# Design review: a minibinder against bacterial peptidase C26

Target, peptidase C26 (possibly a single domain): MTPIIGISTNLHTVDKGKFLGMERIYVNKDYIDAVVKAGGIPLLLPPVADRASIVRYAEVCDGFILSGGGDINPILYGDFPHPCLEEFHTGLDRAQWALTEEILRTDKPLLAICRGIQLLNVVLGGTLWQDITAIGHPVMLHSQYSPREDIFHPVSIEKDSILGRLWGEQLEVNSFHHQCLNHLGRHLKITATAPDGVIEAVEMPDHTFVVGIQWHPEMLLAGSDKMLPLFQQLIAHCRRE

Starting binder, 72 residues: MEKDKYRITIKFHKKPYPEKYGLDLEIVEIKELPKTWKGEKYTWLFYIVAAKDIKTGKIYELLLPIRLEKLN

This is the structural model for those sequences.
């Protein structure tokens, strides 16, 4: 039976014009296109606070994508807001935290992208650099102005990892983030790193398929099929037996 | 014999730091020789540079990537 892939969604508050202040639920179309191209059924998961809905999301879906988005409220990882902090939404953060916990409890396949890797890390007790320039050594820009499918920097990949089995020890990727992982959450293993030391991917070895990625593999599909095997592996691990 | 030809792309020229800071920077020193990283499609050169904010004179230490695409 074709796997159902639950895709987390974001909130946007209209900041101009006639509908100023209206909240809209959305996710970038690339996530949906990636799931369809890989042979799965996309299902959008609105952010909700109630546990009954979250439990049912986890029951209905065979696998999950945590999509990209804005910053995470630093209080959730024990930090105070830094001046470089960008927009965040605490209600969204709490809803997606609870969803992530429930997914991890089920051992269903999870792919956490961009904000998703950051959320995964924080849920597991880790922390973030609120801006990569705070790291204290030279870093490169990780927020490209070029088209979303353009290659922005290389990454080194751990040989003995899910990503290493797909692509070997090197890969060229895009980048659209200003925050990154600091202290690693429990049970996470670093599986990709940028040339400046920024963590670009993690995996949970004690789970069937849990992969966090700081770049946007779904966007790269607009320019090539290089990232398609990742989404195909997500779906392949959705076996129901 | 024809020499190698490259397309050179410098990824950080438009505003090399977060948009909210808006810094205009001048490279005033190359602090380390470039590290070369050979990728599948591109070759990458990574410089450590000192860059000066043109307005304030403040110096930043940056990692500057240069992307090379071989054309022949």
């Amino acid at each position: 039976m074709t796997p159902i892939i639950g895709i987390s969604t974001n909130l946007h508050t209209v900041d101009k014009g006639k509908f100023l202040g209206m909240e809209r639920i959305y996710v970038n179309k690339d996530y949906i296109d990636a799931v369809v191209k890989a042979g799965g059924i996309p299902l959008l998961l609105p952010p909700v606070a109630d546990r009954a809905s979250i439990v049912r999301y986890a029951e209905v879906c065979d696998g999950f994508i945590l999509s990209g988005g804005g910053d995470i409220n630093p209080i959730l990882y024990g930090d105070f807001p830094h001046p470089c902090l960008e927009e965040f939404h605490t209600g969204l953060d709490r809803a997606q935290w609870a969803l992530t916990e429930e997914i991890l409890r089920t051992d269903k396949p999870l792919l956490a992208i961009c904000r998703g890797i950051q959320l995964l890390n924080v849920v597991l007790g880790g922390t973030l650099w609120q801006d990569i320039t705070a790291i204290g050594h030279p870093v490169m820009l990780h927020s490209q102005y070029s088209p979303r499918e353009d290659i922005f920097h290389p990454v080194s990949i751990e040989k003995d990892s899910i990503l290493g089995r797909l692509w070997g020890e090197q890969l060229e990727v895009n980048s659209f983030h200003h925050q990154c992982l600091n202290h690693l959450g429990r049970h996470l293993k670093i599986t990709a790193t940028a040339p400046d030391g920024v963590i670009e991917a993690v995996e949970m070895p004690d789970h069937t398929f849990v992969v966090g990625i700081q770049w946007h593999p779904e966007m790269l599909l607009a320019g090539s099929d290089k990232m398609l095997p990742l989404f195909q592996q997500l779906i392949a691990h959705c076996r129901r037996e | 014999m024809e020499k190698d030809k490259y397309r050179i792309t410098i990824k950080f020229h438009k505003k090399p730091y977060p948009e909210k800071y808006g810094l205009d920077l001048e490279i005033v020193e190359i602090k380390e020789l470039p590290k070369t990283w050979k990728g599948e499609k591109y070759t990458w050169l990574f410089y450590i540079v000192a860059a000066k904010d043109i307005k304030t004179g403040k110096i930043y230490e940056l990692l500057l990537p240069i992307r090379l695409e071989k054309l022949n």

The starting binder lays its strands across two neighboring target patches. Binder Trp37, Trp44 and Phe46 cover the stretch from target Ile151 to Ser156, along with Pro195, while binder Leu63 rests on the target loop from Pro138 to Met140. Binder loop residues 40 to 42 make backbone hydrogen bonds to target Glu172, and binder Lys11 and Arg67 form salt bridges with target Asp150.

All structures and effects on binding are computed estimates, untested by experiment. Each mutant is made from, and compared with, the best design so far, called the working design.

## 1. p.Lys41Arg and p.Tyr42Asp

These two loop changes are predicted to be neutral, so the starting binder remains the working design. Both positions lose their backbone hydrogen bonds to target Glu172, and Asp42 gives up packing on target Ile151 while bringing a like charge near Glu172. The binder shifts and its helix gains contacts with target Val139 to Leu141, which may offset the losses.

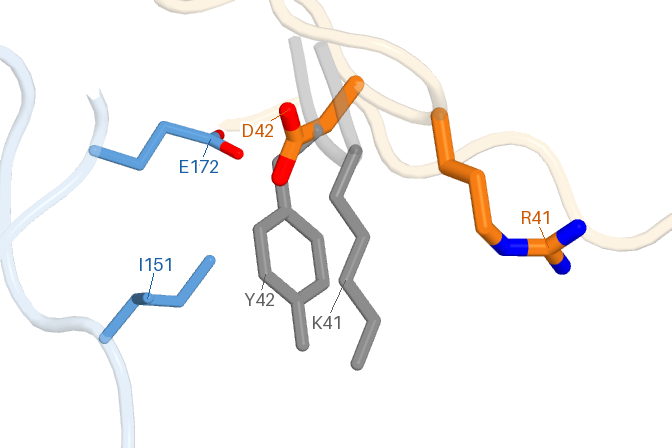
The changes p.Tyr42Asp and p.Lys41Arg by target Ile151 and Glu172, with old side chains gray, new ones orange and target residues blue. Each close-up shows one of several predicted models, with close polar atoms joined by dashes; the text goes by what most predictions agree on, which may be fewer bonds.

## 2. p.Tyr17Arg and p.Leu63Asp

The mutant is a poorer predicted binder and is set aside. In the working design, helix residue Tyr17 lies against target Thr133, and strand residue Leu63 against target Pro138, Val139, Met140 and Asp196. The mutant cannot be placed reliably. A carboxylate probably suits that largely nonpolar patch poorly, especially beside Asp196, but Arg17 may contribute too.

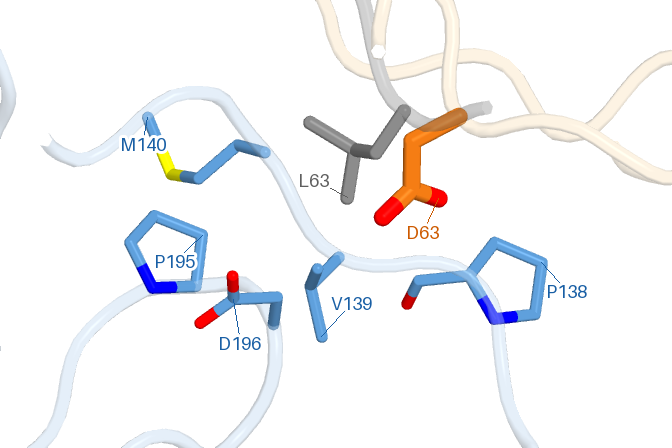
The change p.Leu63Asp with target Pro138, Val139, Met140, Pro195 and Asp196.

## 3. p.Gly39Gln, p.Lys41Asp, p.Tyr42Leu and p.Leu62Asp

By the model, this combination is less likely to bind, and it is dropped. Binder Gly39 and Leu62 only graze the target beforehand, whereas Lys41 and Tyr42 hold target Glu172 through their backbones. Asp41 might repel that glutamate, and losing glycine might strain the loop, but there is no dependable pose to check either idea.

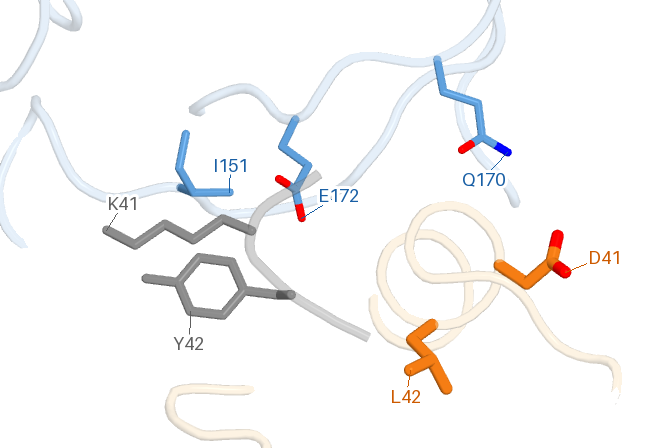
The changes p.Tyr42Leu and p.Lys41Asp, overlaid on the earlier pose, near target Ile151, Gln170 and Glu172.

## 4. p.His13Tyr and p.Pro16Phe

This pair is predicted to be beneficial and enters the working design. Neither original helix residue has a stable target contact. Now Phe16 leans on target Leu141 and Tyr13 brushes target Met140 and Leu141, although binder Lys11, Tyr17 and Glu61 lose some packing. Covering nonpolar surface is a plausible reason for the gain, and removing proline may also steady the helix.

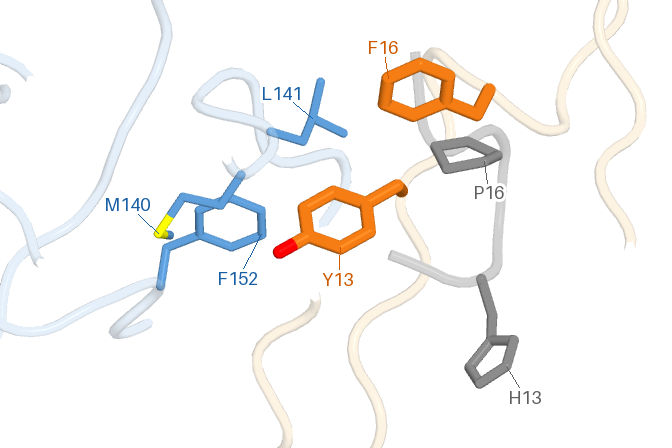
The changes p.His13Tyr and p.Pro16Phe near target Met140, Leu141 and Phe152, with the old binder overlaid on the new pose.

## 5. p.Tyr42His and p.Arg67Lys

Together these changes are predicted to be very harmful, and neither is kept. In the working design, Tyr42 covers target Ile151, while Arg67 both pairs with target Asp150 and hydrogen bonds to the Ile151 backbone. The mutant's placement is uncertain. Lysine keeps the charge but may not reach both partners as arginine's broad head does, and histidine offers less packing surface than tyrosine.

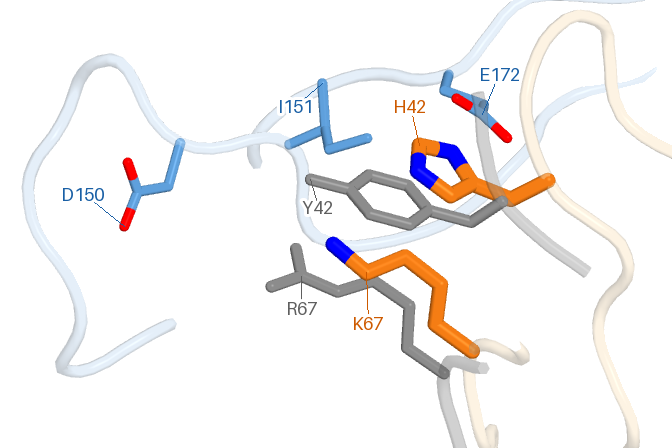
The changes p.Tyr42His and p.Arg67Lys with target Asp150, Ile151 and Glu172.

## 6. p.Leu23Ile and p.Ile66Val

The result is a far better predicted binder and becomes the working design. Neither loop position 23 nor strand position 66 holds a target contact, before or after. Elsewhere, binder Phe12 gains packing against target Tyr145, Ser146 and Phe152. The changes may adjust how the helix sits within the binder, though their own contacts do not explain the gain.

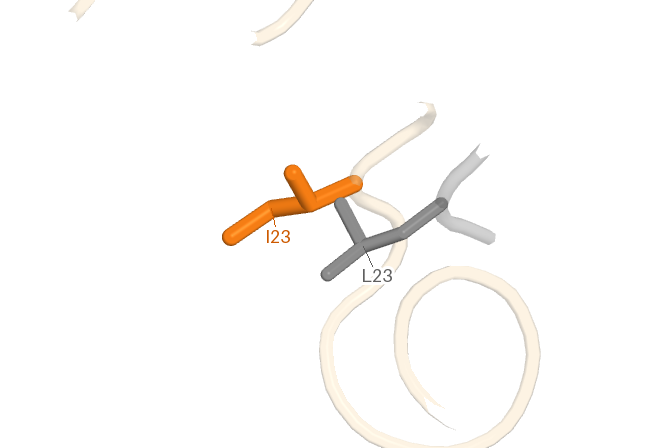
The change p.Leu23Ile, with no target residue near enough to draw.

## 7. p.Glu40Asp and p.Glu61Lys

These changes are predicted to be harmless but bring no gain, so the working design stands. The shorter binder Asp40 preserves the backbone hydrogen bond to target Glu172 and the salt bridge with target Lys226. On the strand, Lys61 meets target Pro138 as glutamate does, suggesting that this contact depends little on charge.

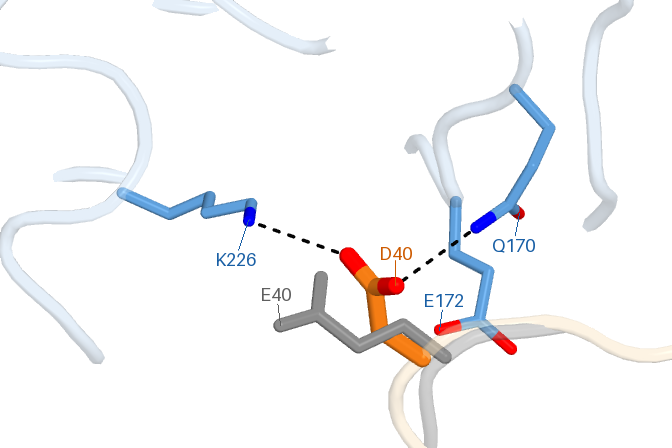
The change p.Glu40Asp with target Gln170, Glu172 and Lys226.

## 8. p.Glu19Pro, p.Lys38Arg, p.Tyr42Phe and p.Leu62Trp

This mutant is much less likely to bind, by the model, and is discarded. Binder position 19 loses its hydrogen bond to target Tyr145, position 38 loses its backbone bond to target Gln170, and Phe12 comes away from target Tyr145, Ser146 and Phe152. Binder Phe42 retains tyrosine's contacts, and Trp62 stays peripheral. Proline may distort the helix, but its effect is not isolated.

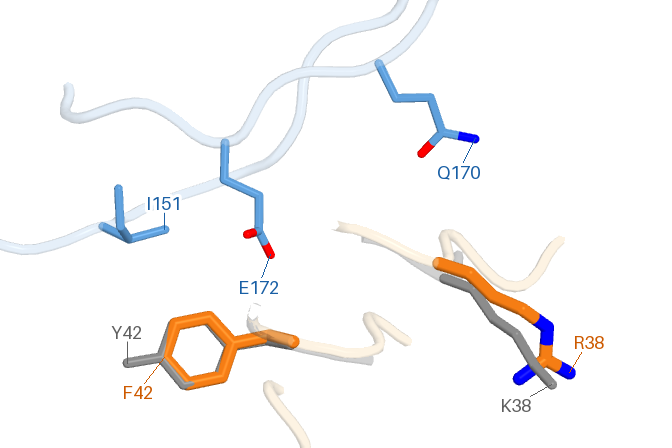
The changes p.Tyr42Phe and p.Lys38Arg with target Ile151, Gln170 and Glu172.

## 9. p.Phe12Gln, p.Lys20Arg, p.Lys38Glu and p.Ile54Lys

The set is predicted to be helpful, and all four changes are carried forward. On the helix, Arg20 keeps lysine's bonds to target Glu86 and the Cys84 backbone, adding a salt bridge with target Asp131 and a hydrogen bond to target His178. Binder Gln12 retains only Tyr145 of phenylalanine's target partners, Glu38 keeps the backbone bond to target Gln170, and Lys54 makes no lasting contact. Arginine's ability to serve several acceptors is a reasonable explanation, though it is not tested alone.

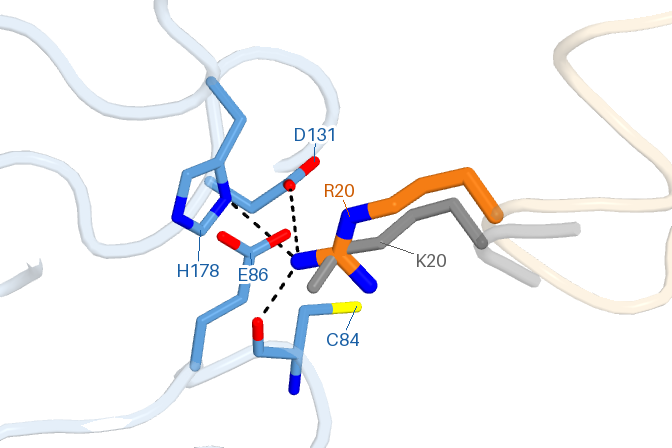
The change p.Lys20Arg among target Cys84, Glu86, Asp131 and His178.

## 10. p.Glu40Gln and p.Leu63Pro

The pair is predicted to be strongly deleterious and is rejected. Binder Leu63 makes a backbone-to-backbone hydrogen bond with target Val139. Proline, which has no amide hydrogen, loses that bond along with packing on target Pro195 and Asp196. Binder Gln40 trades the salt bridge with target Lys226 for a hydrogen bond, and some helix contacts also go. Disrupted backbone pairing is a likely contributor.

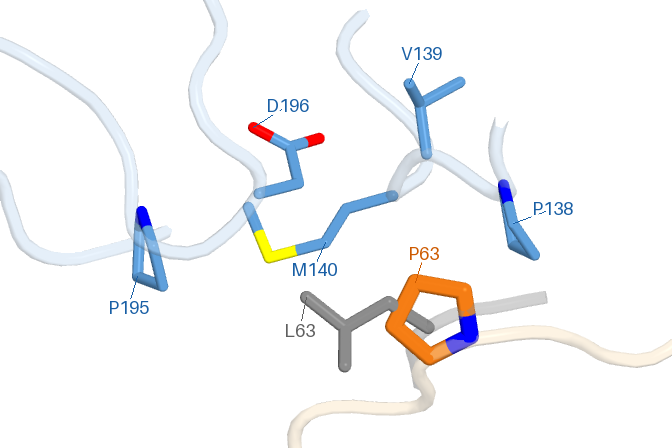
The change p.Leu63Pro with target Pro138, Val139, Met140, Pro195 and Asp196.

## 11. p.Tyr17His, p.Lys41Leu, p.Tyr42Leu and p.Leu63Arg

A far poorer predicted binder results, leaving the working design unchanged. Beforehand, binder Tyr17 is marginal, Lys41 and Tyr42 bond to target Glu172, and Leu63 fits between target Pro138 to Met140 and Pro195. No trustworthy pose emerges afterward. As in mutant 2, a charge at position 63 may be unwelcome on this nonpolar surface, although both mutants carry other changes.

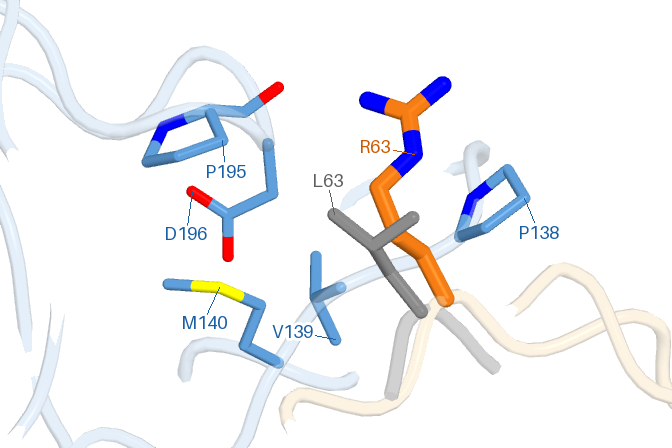
The change p.Leu63Arg, overlaid on the earlier pose, with target Pro138 to Met140, Pro195 and Asp196.

## 12. p.Pro18Ala and p.Trp37Phe

By the model, this mutant is about as likely to bind as the working design, which stays. Helix position 18 has no persistent target contact in either form. On the strand, Phe37 touches target Pro154 and Gln170 but lacks tryptophan's hydrogen bond to Gln170 and its reach to target Val155, Ser156 and Pro195. A smaller aromatic ring appears sufficient here.

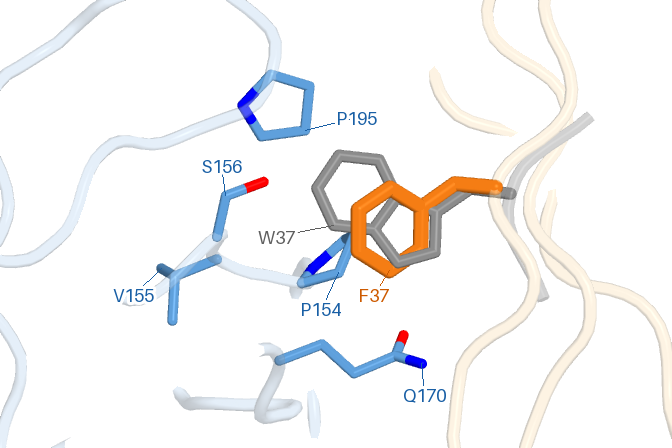
The change p.Trp37Phe with target Pro154, Val155, Ser156, Gln170 and Pro195.

## 13. p.Tyr13Ile, p.Glu40Pro, p.Trp44Tyr and p.Glu61Tyr

These changes are predicted to be harmful as a group and are not adopted. Binder Tyr44 still bonds to target Glu172 but no longer covers target Ile151 to His153. Ile13 loses target Met140 and the bond to the Leu141 backbone, while Pro40 replaces polar links to target Glu172 and Lys226 with packing. Tyr61 stays on target Pro138. Binder Arg67 also loses its salt bridge, so the cost may be spread over several sites.

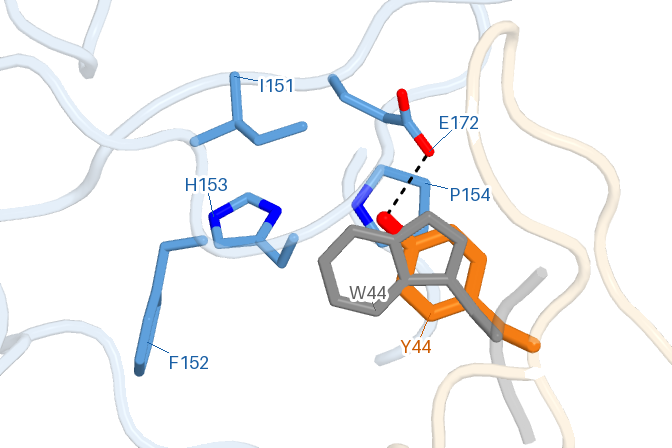
The change p.Trp44Tyr with target Ile151 to Pro154 and Glu172.

## 14. p.Gln12Phe, p.Tyr13Asn, p.Phe16Val and p.Arg20Lys

With these helix changes the design is far less likely to bind, by the model, and none is retained. Its pose is unresolved. Phe12 and Lys20 restore residues of an earlier working design, which directs suspicion toward Asn13 and Val16. These smaller side chains probably cannot replace the aromatic cover over target Met140, Leu141, Ser143 and Tyr145, and losing arginine's link to target Asp131 may add to the cost.

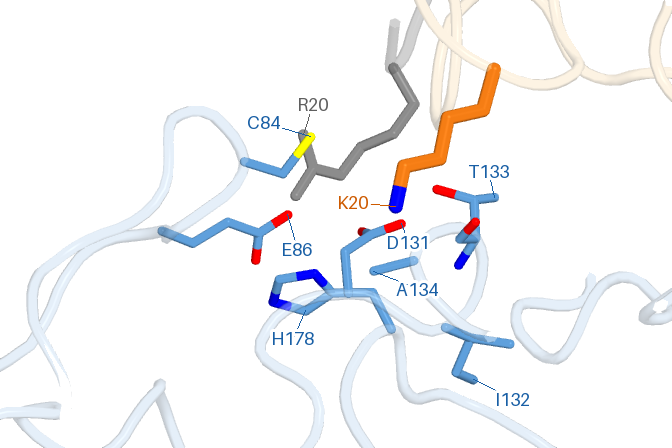
The change p.Arg20Lys, overlaid on the earlier pose, near target Cys84, Glu86, Asp131 and His178.

## 15. p.Lys35Met and p.Trp37Phe

This mutant is a poorer predicted binder and is passed over. Binder Phe37 again meets target Pro154 and Gln170 without a hydrogen bond, while Arg20 and Phe46 lose packing on target Cys84 and Pro154, respectively. Since Phe37 is tolerated in mutant 12, Met35 is the likelier cause. Strand position 35 has no firm target contact in either form, so any effect is presumably indirect.

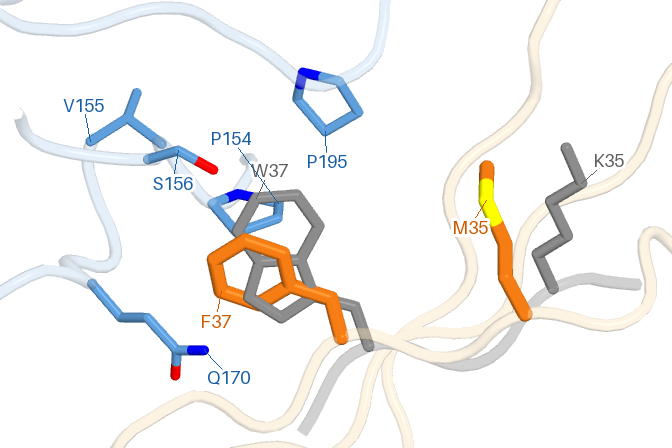
The changes p.Trp37Phe and p.Lys35Met with target Pro154 to Ser156, Gln170 and Pro195.

## 16. p.Tyr21Met and p.Lys41Phe

The combination is predicted to be highly deleterious, and the working design is kept. Binder Tyr21 nestles against target Cys84, Asp131 and Thr133 and hydrogen bonds to Asp131. Methionine lacks the hydroxyl and instead lies on target Leu141 and Ser143, while binder Gln12 and Tyr13 lose contacts. Phe41 preserves the backbone bond to target Glu172, so a displaced helix seems the stronger explanation.

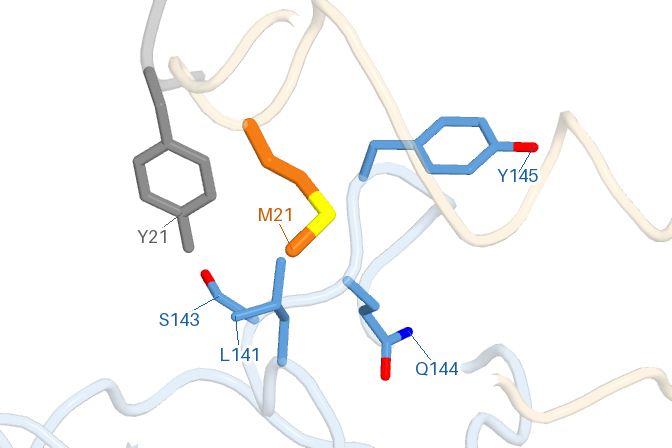
The change p.Tyr21Met near target Leu141, Ser143, Gln144 and Tyr145, with the old binder overlaid on the new pose.

## 17. p.Lys35Met and p.Glu61Phe

These strand changes are predicted to be harmful and are left out. Binder Phe61 keeps the contact with target Pro138, and Met35 now skims target Pro195. Binder Trp37 and Glu38 lose their hydrogen bonds to target Gln170, and Phe46 leaves target Pro154. That last loss echoes mutant 15 and again points toward Met35, without clearing Phe61.

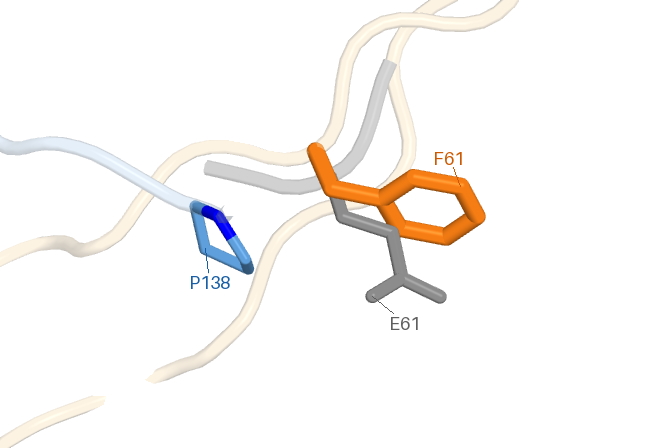
The change p.Glu61Phe beside target Pro138.

## The resulting design and what the target favors

The best predicted binder is mutant 9, which carries p.Phe12Gln, p.His13Tyr, p.Pro16Phe, p.Lys20Arg, p.Leu23Ile, p.Lys38Glu, p.Ile54Lys and p.Ile66Val. Its interface is modeled with confidence, and it is a far better predicted binder than the start.

Final sequence: MEKDKYRITIKQYKKFYPERYGIDLEIVEIKELPKTWEGEKYTWLFYIVAAKDKKTGKIYELLLPVRLEKLN

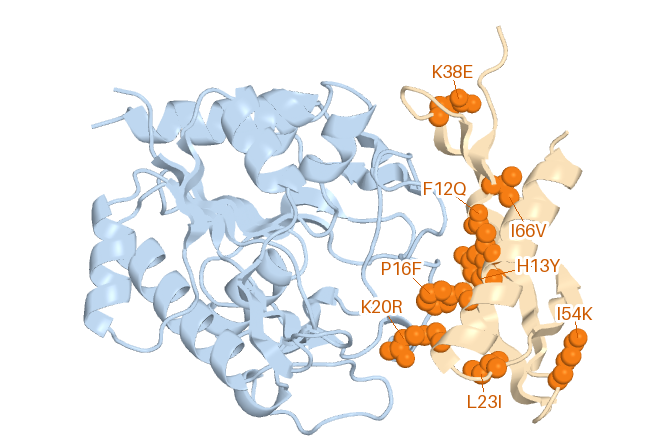
The whole final complex, with the target pale blue, the binder pale orange and side chains that differ from the start as orange spheres.

On the binder's helix, the predictions favor aromatic residues at 13 and 16 over the target loop from Met140 to Tyr145. They also favor arginine at 20 to bridge target Glu86 and Asp131, and tyrosine at 21 to bond to Asp131. Binder Ile23 and Val66 are favored as a pair despite having no steady contact with the target.

On the strands, the favored pattern is a large aromatic at 44 across target Ile151 to Pro154, leucine at 63 with its backbone paired to target Val139, and arginine at 67 for target Asp150. Binder position 37 accepts tryptophan or phenylalanine, and 61 accepts either charge. The loop from 40 to 42 holds target Glu172 mainly through its backbone, with either acidic residue at 40 reaching target Lys226.

The predictions argue against charge or proline at binder position 63, proline at 19, smaller replacements for the aromatics at 13, 16 and 21, and methionine at 35. These preferences come from mutants with several changes, so each is an inference about the individual position.